# Editing a minibinder against a phage tail assembly protein

The starting design is a three-helix minibinder of 67 residues, modelled against a phage tail assembly protein, or possibly one domain of it.

Target sequence: MTDRIHYSLQYPYALGSGEMLNRVTLSRLKVSDIKAVRRLSENANDWDSLLIARMTGLIPEDIDSMDLVDYQQLQGHFRQFAGLDALAEGAASGAGAVGEMVPLAAE

Starting design: SMSREELKEEIRRLVREILKIAAKAGGPSAVNKQFIIIIMIFIDSKSLKEAIEKLKKRLEEVKAENQ

Co-folded model of the target and the binder:
């Protein structure tokens, strides 16, 4: 599977740079991305938007201007990447967005 | 003692319960918040049993937060 997915915005908008954003390219997140956002903010309420910013390559200011419908689609893509079953399976399954997690011992 | 597969199934149950409460309480943003916390539990845990202990604690916290 490629490590990038393209998502066309339902509501394109102008970024702070003046550039028009019509489509975002989504990068799979790594364990390092999770650790980075934890270091960046102690507030768990901030982590969602920070991870979405890392996934899309957009700065937070530009995320804040996105239509809520499109933002919610990106939240869904995050959950798709992370994969619920991958968290439970450990090494035997490929992980979704956090595919670098090592298998845990039973004990 | 539980087998590895039984431990994985218990983890699936706990994760689903946490996310179910989150979805009911606050929709996609609440679900994503809890999903991220769960990922961090796995990153911080050294074993499936340790992860289960933390997930049980998290479930009780989410229940308390939404009652």
């Amino acid at each position: 599977m490629t490590d990038r997915i393209h998502y066309s915005l339902q509501y394109p908008y102008a970024l702070g740079s003046g550039e028009m954003l019509n489509r975002v390219t989504l990068s799979r997140l790594k364990v390092s991305d999770i650790k980075a956002v934890r270091r960046l903010s102690e507030n768990a309420n901030d982590w969602d938007s920070l991870l979405i910013a890392r996934m899309t390559g957009l700065i937070p200011e530009d995320i804040d201007s996105m239509d809520l419908v499109d933002y919610q689609q990106l939240q869904g893509h995050f959950r798709q990447f992370a994969g619920l079953d991958a968290l439970a399976e450990g090494a035997a399954s490929g992980a979704g967005a956090v595919g670098e997690m090592v298998p845990l011992a039973a004990e | 003692s539980m087998s590895r597969e039984e431990l994985k199934e218990e983890i699936r149950r706990l994760v689903r319960e946490i996310l179910k409460i989150a979805a009911k309480a606050g929709g996609p943003s609440a679900v994503n918040k809890q999903f991220i916390i769960i990922i961090m539990i796995f990153i911080d845990s050294k074993s499936l049993k340790e992860a289960i202990e933390k997930l049980k604690k998290r479930l009780e916290e989410v229940k308390a937060e939404n009652q």

The binder's second helix lies along a largely hydrophobic target surface that includes I34, W47, L51 and F78, with polar contacts at its edges. The first helix rests near target L84 and A88, and the third meets the target's C-terminal tail.

All structures and effects on binding here are computed, reflecting how a model judges the interface, and none is measured. Each round edits binder residues in the working design, the best so far, and is compared against it.

## Round 1: R12M+N32H

What happens when two polar residues change together? R12, in the first helix, packs on target A88 and forms a salt bridge with E89. N32, in the second, hydrogen-bonds to target D48 and R79 and rests against Q75 and F78.

Predicted binding is stronger, and both edits enter the working design. M12 packs on target L87, while H32 keeps the hydrogen bonds to D48 and R79. Added hydrophobic contact may help, but neither edit can be credited alone.

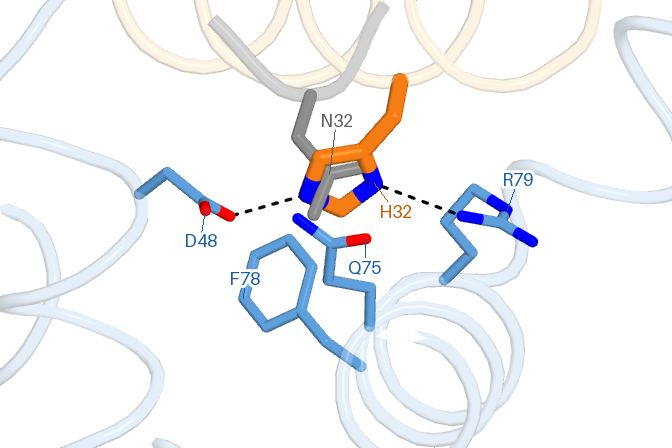
N32H beside target D48, Q75, F78 and R79, with the old side chain gray, the new one orange and target residues blue. Dashes in these pictures mark polar contacts in a single prediction; the text goes by what most predictions agree on, which may be fewer bonds.

## Round 2: K33E+F35W

How does the second helix take a charge reversal and a larger ring? K33 only grazes target N45, and F35 packs on target R79 and L84.

The pair ranks worse. The binder adopts a different pose, with W35 on target L50, A53 and R54 and E33 lacking a steady partner. Tryptophan may be too bulky for the original site, though the charge change could also contribute.

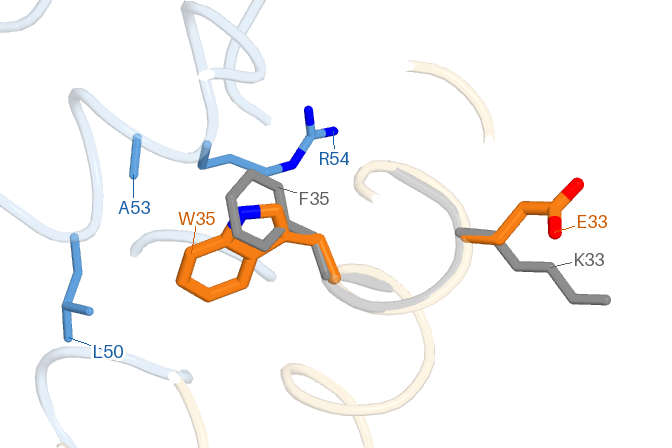
F35W and K33E near target L50, A53 and R54, with the old binder laid onto the new pose.

## Round 3: H32S

What does a small hydroxyl side chain do at position 32? H32 hydrogen-bonds to target D48 and R79 and packs against Q75.

This edit is expected to reduce affinity sharply, and the model cannot place the binder reliably. Serine is probably too short to span the two charged partners.

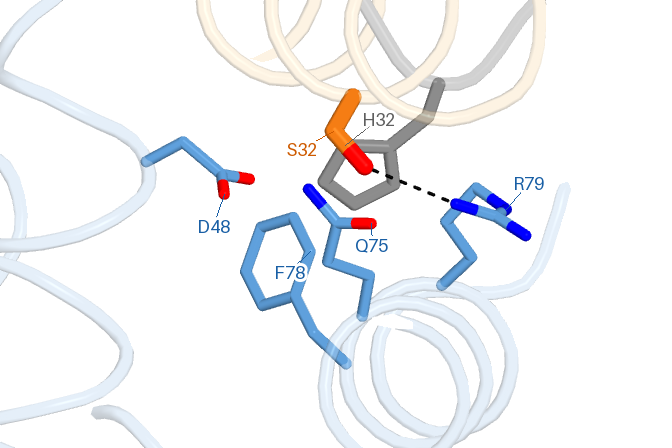
H32S with target D48, Q75, F78 and R79.

## Round 4: I39F+L48G

What follows from adding bulk in one helix and removing it from another? I39, in the second helix, packs on target F78. L48, in the third, packs on target L104.

Predicted binding is weaker. F39 reaches target I34, F78, A82 and L87, and G48 makes a backbone hydrogen bond with target A91. However, the pose shifts, and binder M40 and I43 lose target V37 and K35, respectively. Either a crowding ring or a flexible glycine could be responsible.

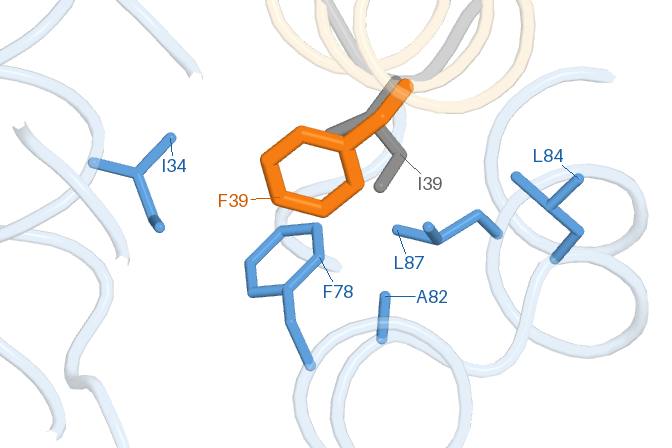
I39F among target I34, F78, A82, L84 and L87, with the old binder laid onto the new pose.

## Round 5: K8V

Does it matter if a first-helix lysine becomes valine? K8 rests on target A95.

The design ranks about the same, so K8 stays. In a shifted pose, V8 just brushes target V102 and binder F42 gains target M101. These small exchanges may cancel out.

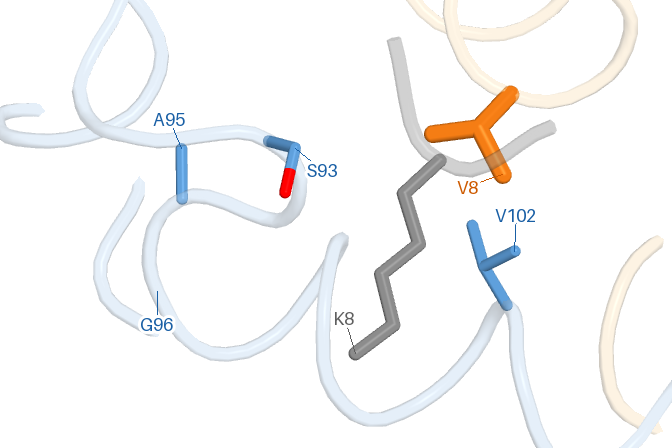
K8V near target S93, A95, G96 and V102.

## Round 6: H32N+F35E

What if asparagine returns and a ring becomes an acid? H32 links target D48 and R79, while F35 lies against target R79 and L84.

The pair ranks far worse, with no dependable pose. Since the starting design docks with N32, suspicion falls on placing a charge beside hydrophobic target L84, although F35E is not tested alone.

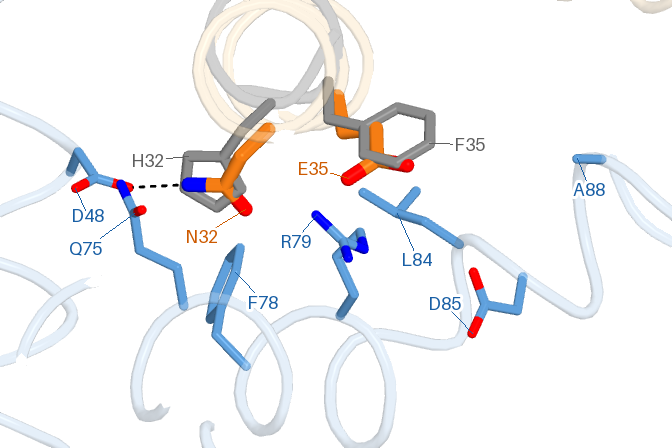
H32N and F35E with target D48, Q75, F78, R79, L84, D85 and A88.

## Round 7: H32Q

Can glutamine stand in for histidine? H32 sits against target Q75, hydrogen-bonded to D48 and R79.

Predicted binding is much weaker, and the binder's placement becomes uncertain. Glutamine can both donate and accept hydrogen bonds, so geometry probably matters: histidine and asparagine each hold a polar nitrogen closer to the backbone.

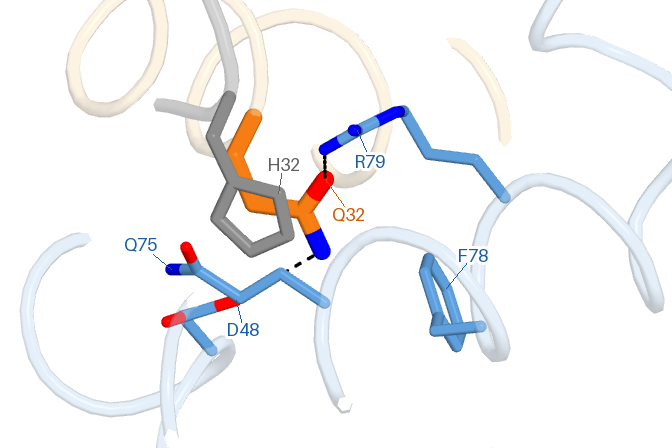
H32Q beside target D48, Q75, F78 and R79.

## Round 8: F35L

How does an aliphatic side chain compare with a ring at position 35? F35 packs on target R79 and L84.

The edit is expected to enhance affinity greatly and joins the working design. L35 packs on target L84 and A88. In the first helix, I11 gains target V98, and M12 gains target G90 and A91. The smaller hydrophobe seems to let that helix settle against the target.

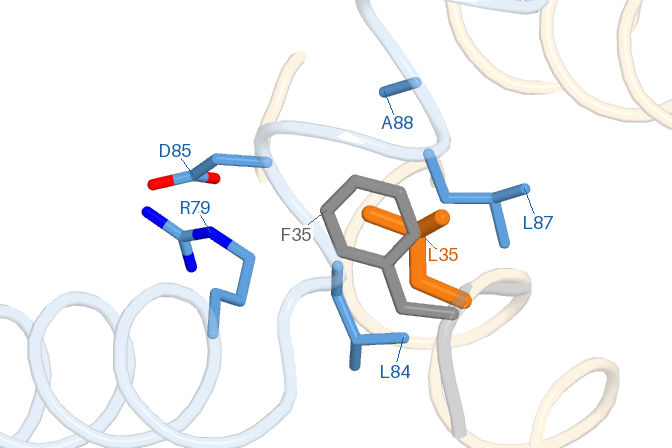
F35L with target R79, L84, D85, L87 and A88.

## Round 9: I11A+D44Y

What comes of trimming a hydrophobe while swapping an acid for a ring? I11 packs on target V98. D44, late in the second helix, forms a salt bridge with target R38.

This design ranks far worse, and no trustworthy pose emerges. Alanine offers less packing surface and tyrosine cannot supply the negative charge, so either loss could matter.

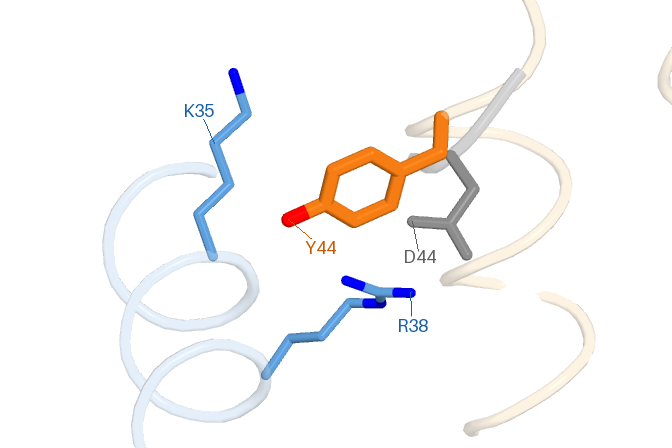
D44Y beside target K35 and R38.

## Round 10: M40D

How does aspartate fare at position 40 in the second helix? M40 nestles among target I34, V37, R38 and W47.

Predicted binding is far weaker, and the model settles on no convincing arrangement. Despite the nearby target R38, this pocket is mostly nonpolar, and burying a short, charged side chain is probably costly.

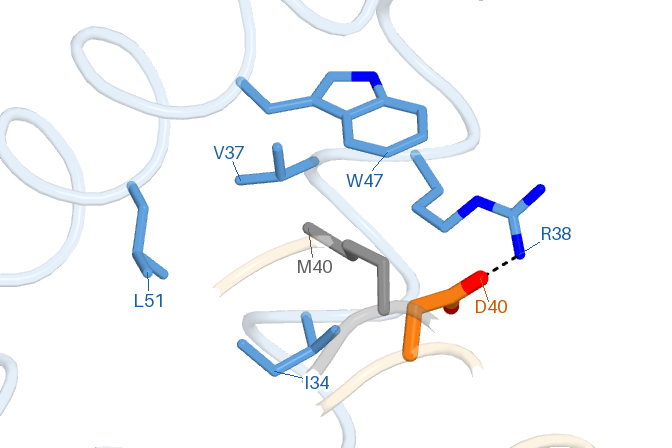
M40D among target I34, V37, R38, W47 and L51.

## Round 11: M12A+I43P

What do alanine and proline do in place of two larger hydrophobes? M12 covers target L87, G90, A91 and V98. I43, in the second helix, packs on target I34 and K35.

Together they are expected to reduce affinity substantially. A12 only skims target A95, and P43 keeps K35 but loses I34. Both give up packing, and proline may also distort the helix.

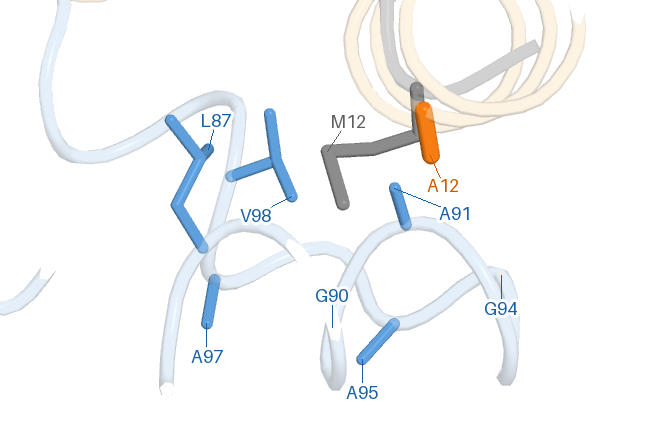
M12A with target L87, G90, A91, G94, A95, A97 and V98.

## Round 12: L48V+A51E

How does the interface respond to two third-helix edits? L48 packs on target L104, which A51 touches only lightly.

The pair ranks worse. Neither new residue holds a steady target contact, and the pose shifts, pulling binder I11 off target V98 and M12 off target G90 and A91. Loosening the hold on the tail may therefore disturb packing elsewhere.

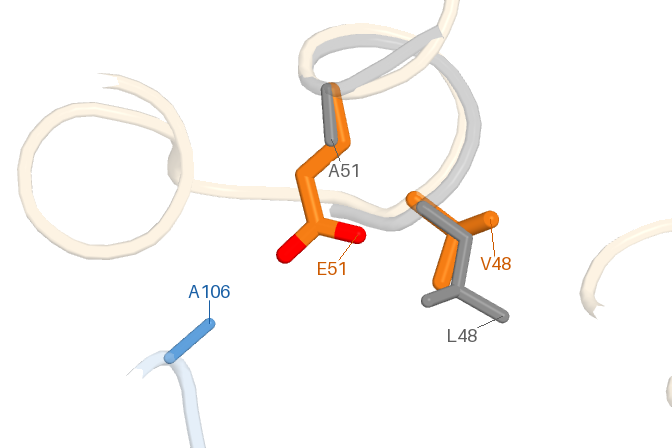
L48V and A51E near target A106, with the old binder laid onto the new pose.

## Round 13: D44W

What happens when position 44 alone becomes aromatic? D44 packs against target R38 and pairs with its charge.

The design ranks far worse. W44 lies on target K35, R38 and R39, but the salt bridge is gone. Broader contact apparently cannot replace charge pairing, which also fits the round containing D44Y.

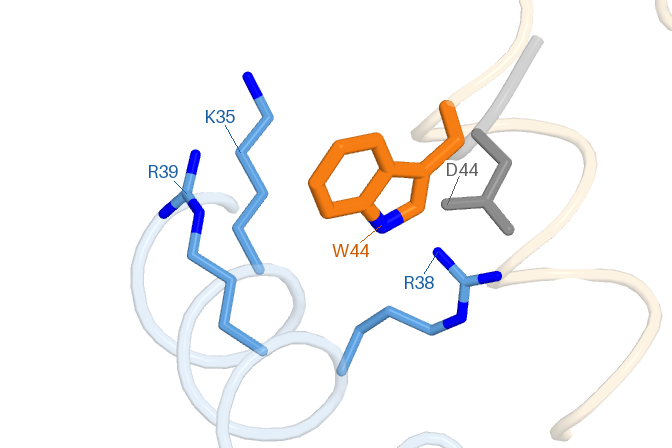
D44W against target K35, R38 and R39.

## Round 14: M40Y

How does tyrosine compare with methionine at position 40? M40 contacts target I34, V37, R38 and W47.

This edit is expected to reduce affinity markedly. Y40 hydrogen-bonds to the backbone of target I34 and still touches R38 and W47, but loses V37. Binder D44 also stops packing on target R38. With aspartate faring poorly too, the pocket seems to favor a flexible, nonpolar chain.

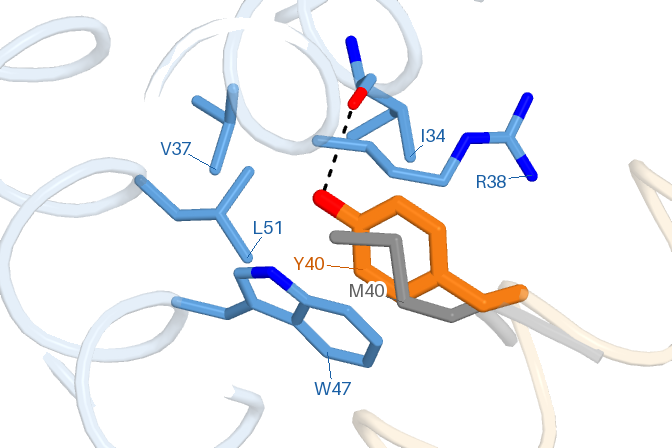
M40Y among target I34, V37, R38, W47 and L51.

## Round 15: L7M+I11E

What do a methionine and an acid bring to the first helix? L7 makes glancing contact with target E107, and I11 packs on target V98.

Predicted binding is much weaker. Neither replacement keeps a steady contact, the pose shifts, and binder M12 loses target L87, G90 and A91. A charge facing this nonpolar surface is the likelier cause, though it is not isolated.

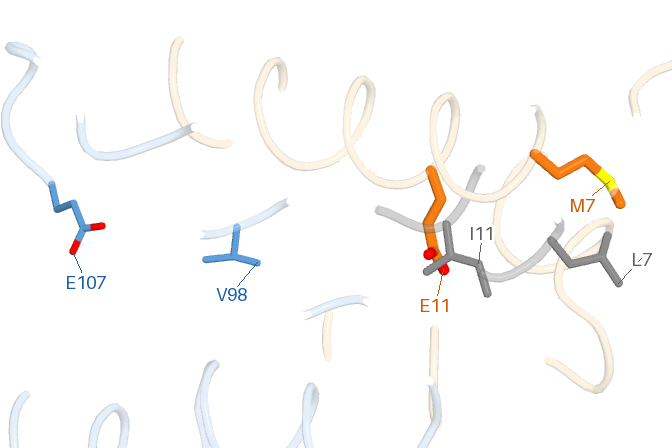
I11E and L7M with target V98 and E107.

## Round 16: K49W

What changes when a third-helix lysine becomes tryptophan? K49 packs on target E107, at the end of the tail.

The edit ranks worse. W49 finds no lasting partner, and in the shifted pose binder I11 and M12 lose target contacts. Lysine may suit the acidic chain end better, though the contacts do not explain why the first helix is affected.

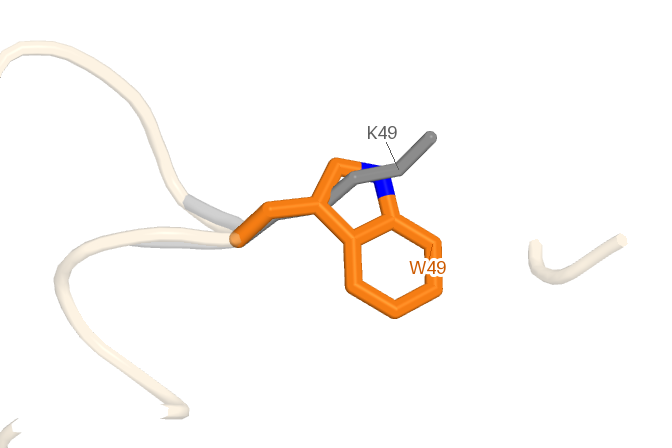
K49W with the old binder laid onto the new pose and no target residue close enough to draw.

## Round 17: I39L

Does branching matter at position 39? I39 now packs on target L84 and M101.

Predicted binding is stronger, and the edit is kept. L39 retains target L84, gives up M101 and reaches I34 and F78, while binder V15 gains target L87. Leucine branches farther from the backbone, which may fit this site without the bulk of phenylalanine.

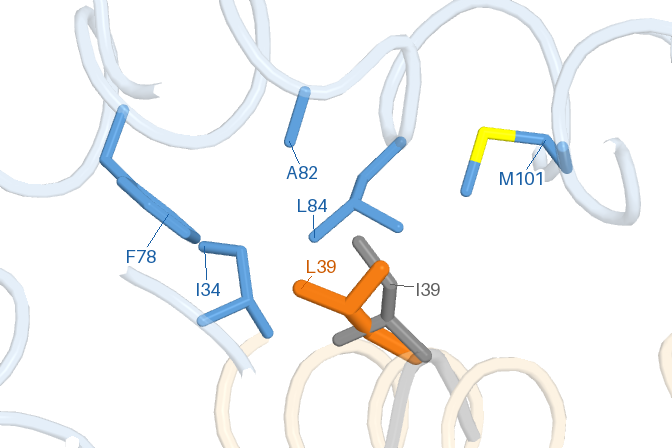
I39L among target I34, F78, A82, L84 and M101.

## What this target wants from a binder

The best design carries R12M+N32H+F35L+I39L. It ranks far better than the start, and its interface is predicted with confidence.

Final design: SMSREELKEEIMRLVREILKIAAKAGGPSAVHKQLIIILMIFIDSKSLKEAIEKLKKRLEEVKAENQ

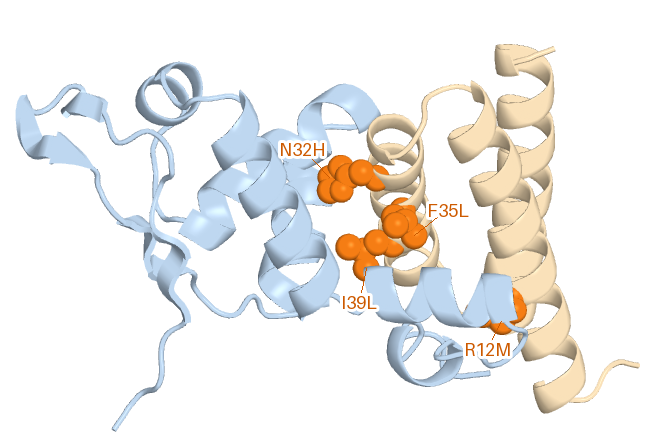
The final complex, with the target pale blue, the binder pale orange and side chains that differ from the start as orange spheres.

The predictions favor a second helix with a mostly aliphatic face: L35 on target L84 and A88, L39 on target I34, F78 and L84, and flexible M40 between target I34, V37 and W47. Binder I36 and I43 extend that face. Polar residues flank it, with H32 hydrogen-bonded to target D48 and R79 and acidic D44 paired with target R38.

The favored first helix presents nonpolar M12 and V15 to target L87 and A91, while position 8 tolerates either lysine or valine. Keeping I11, L48 and K49 is also favored, although only K49 is tested alone.

The predictions argue against serine or glutamine at binder position 32, aspartate or tyrosine at 40, and tryptophan at 44 or 49. Paired edits also caution against acids at 11 or 35, tryptophan at 35 and proline at 43. Across this interface, they favor a close match of shape and charge over added bulk.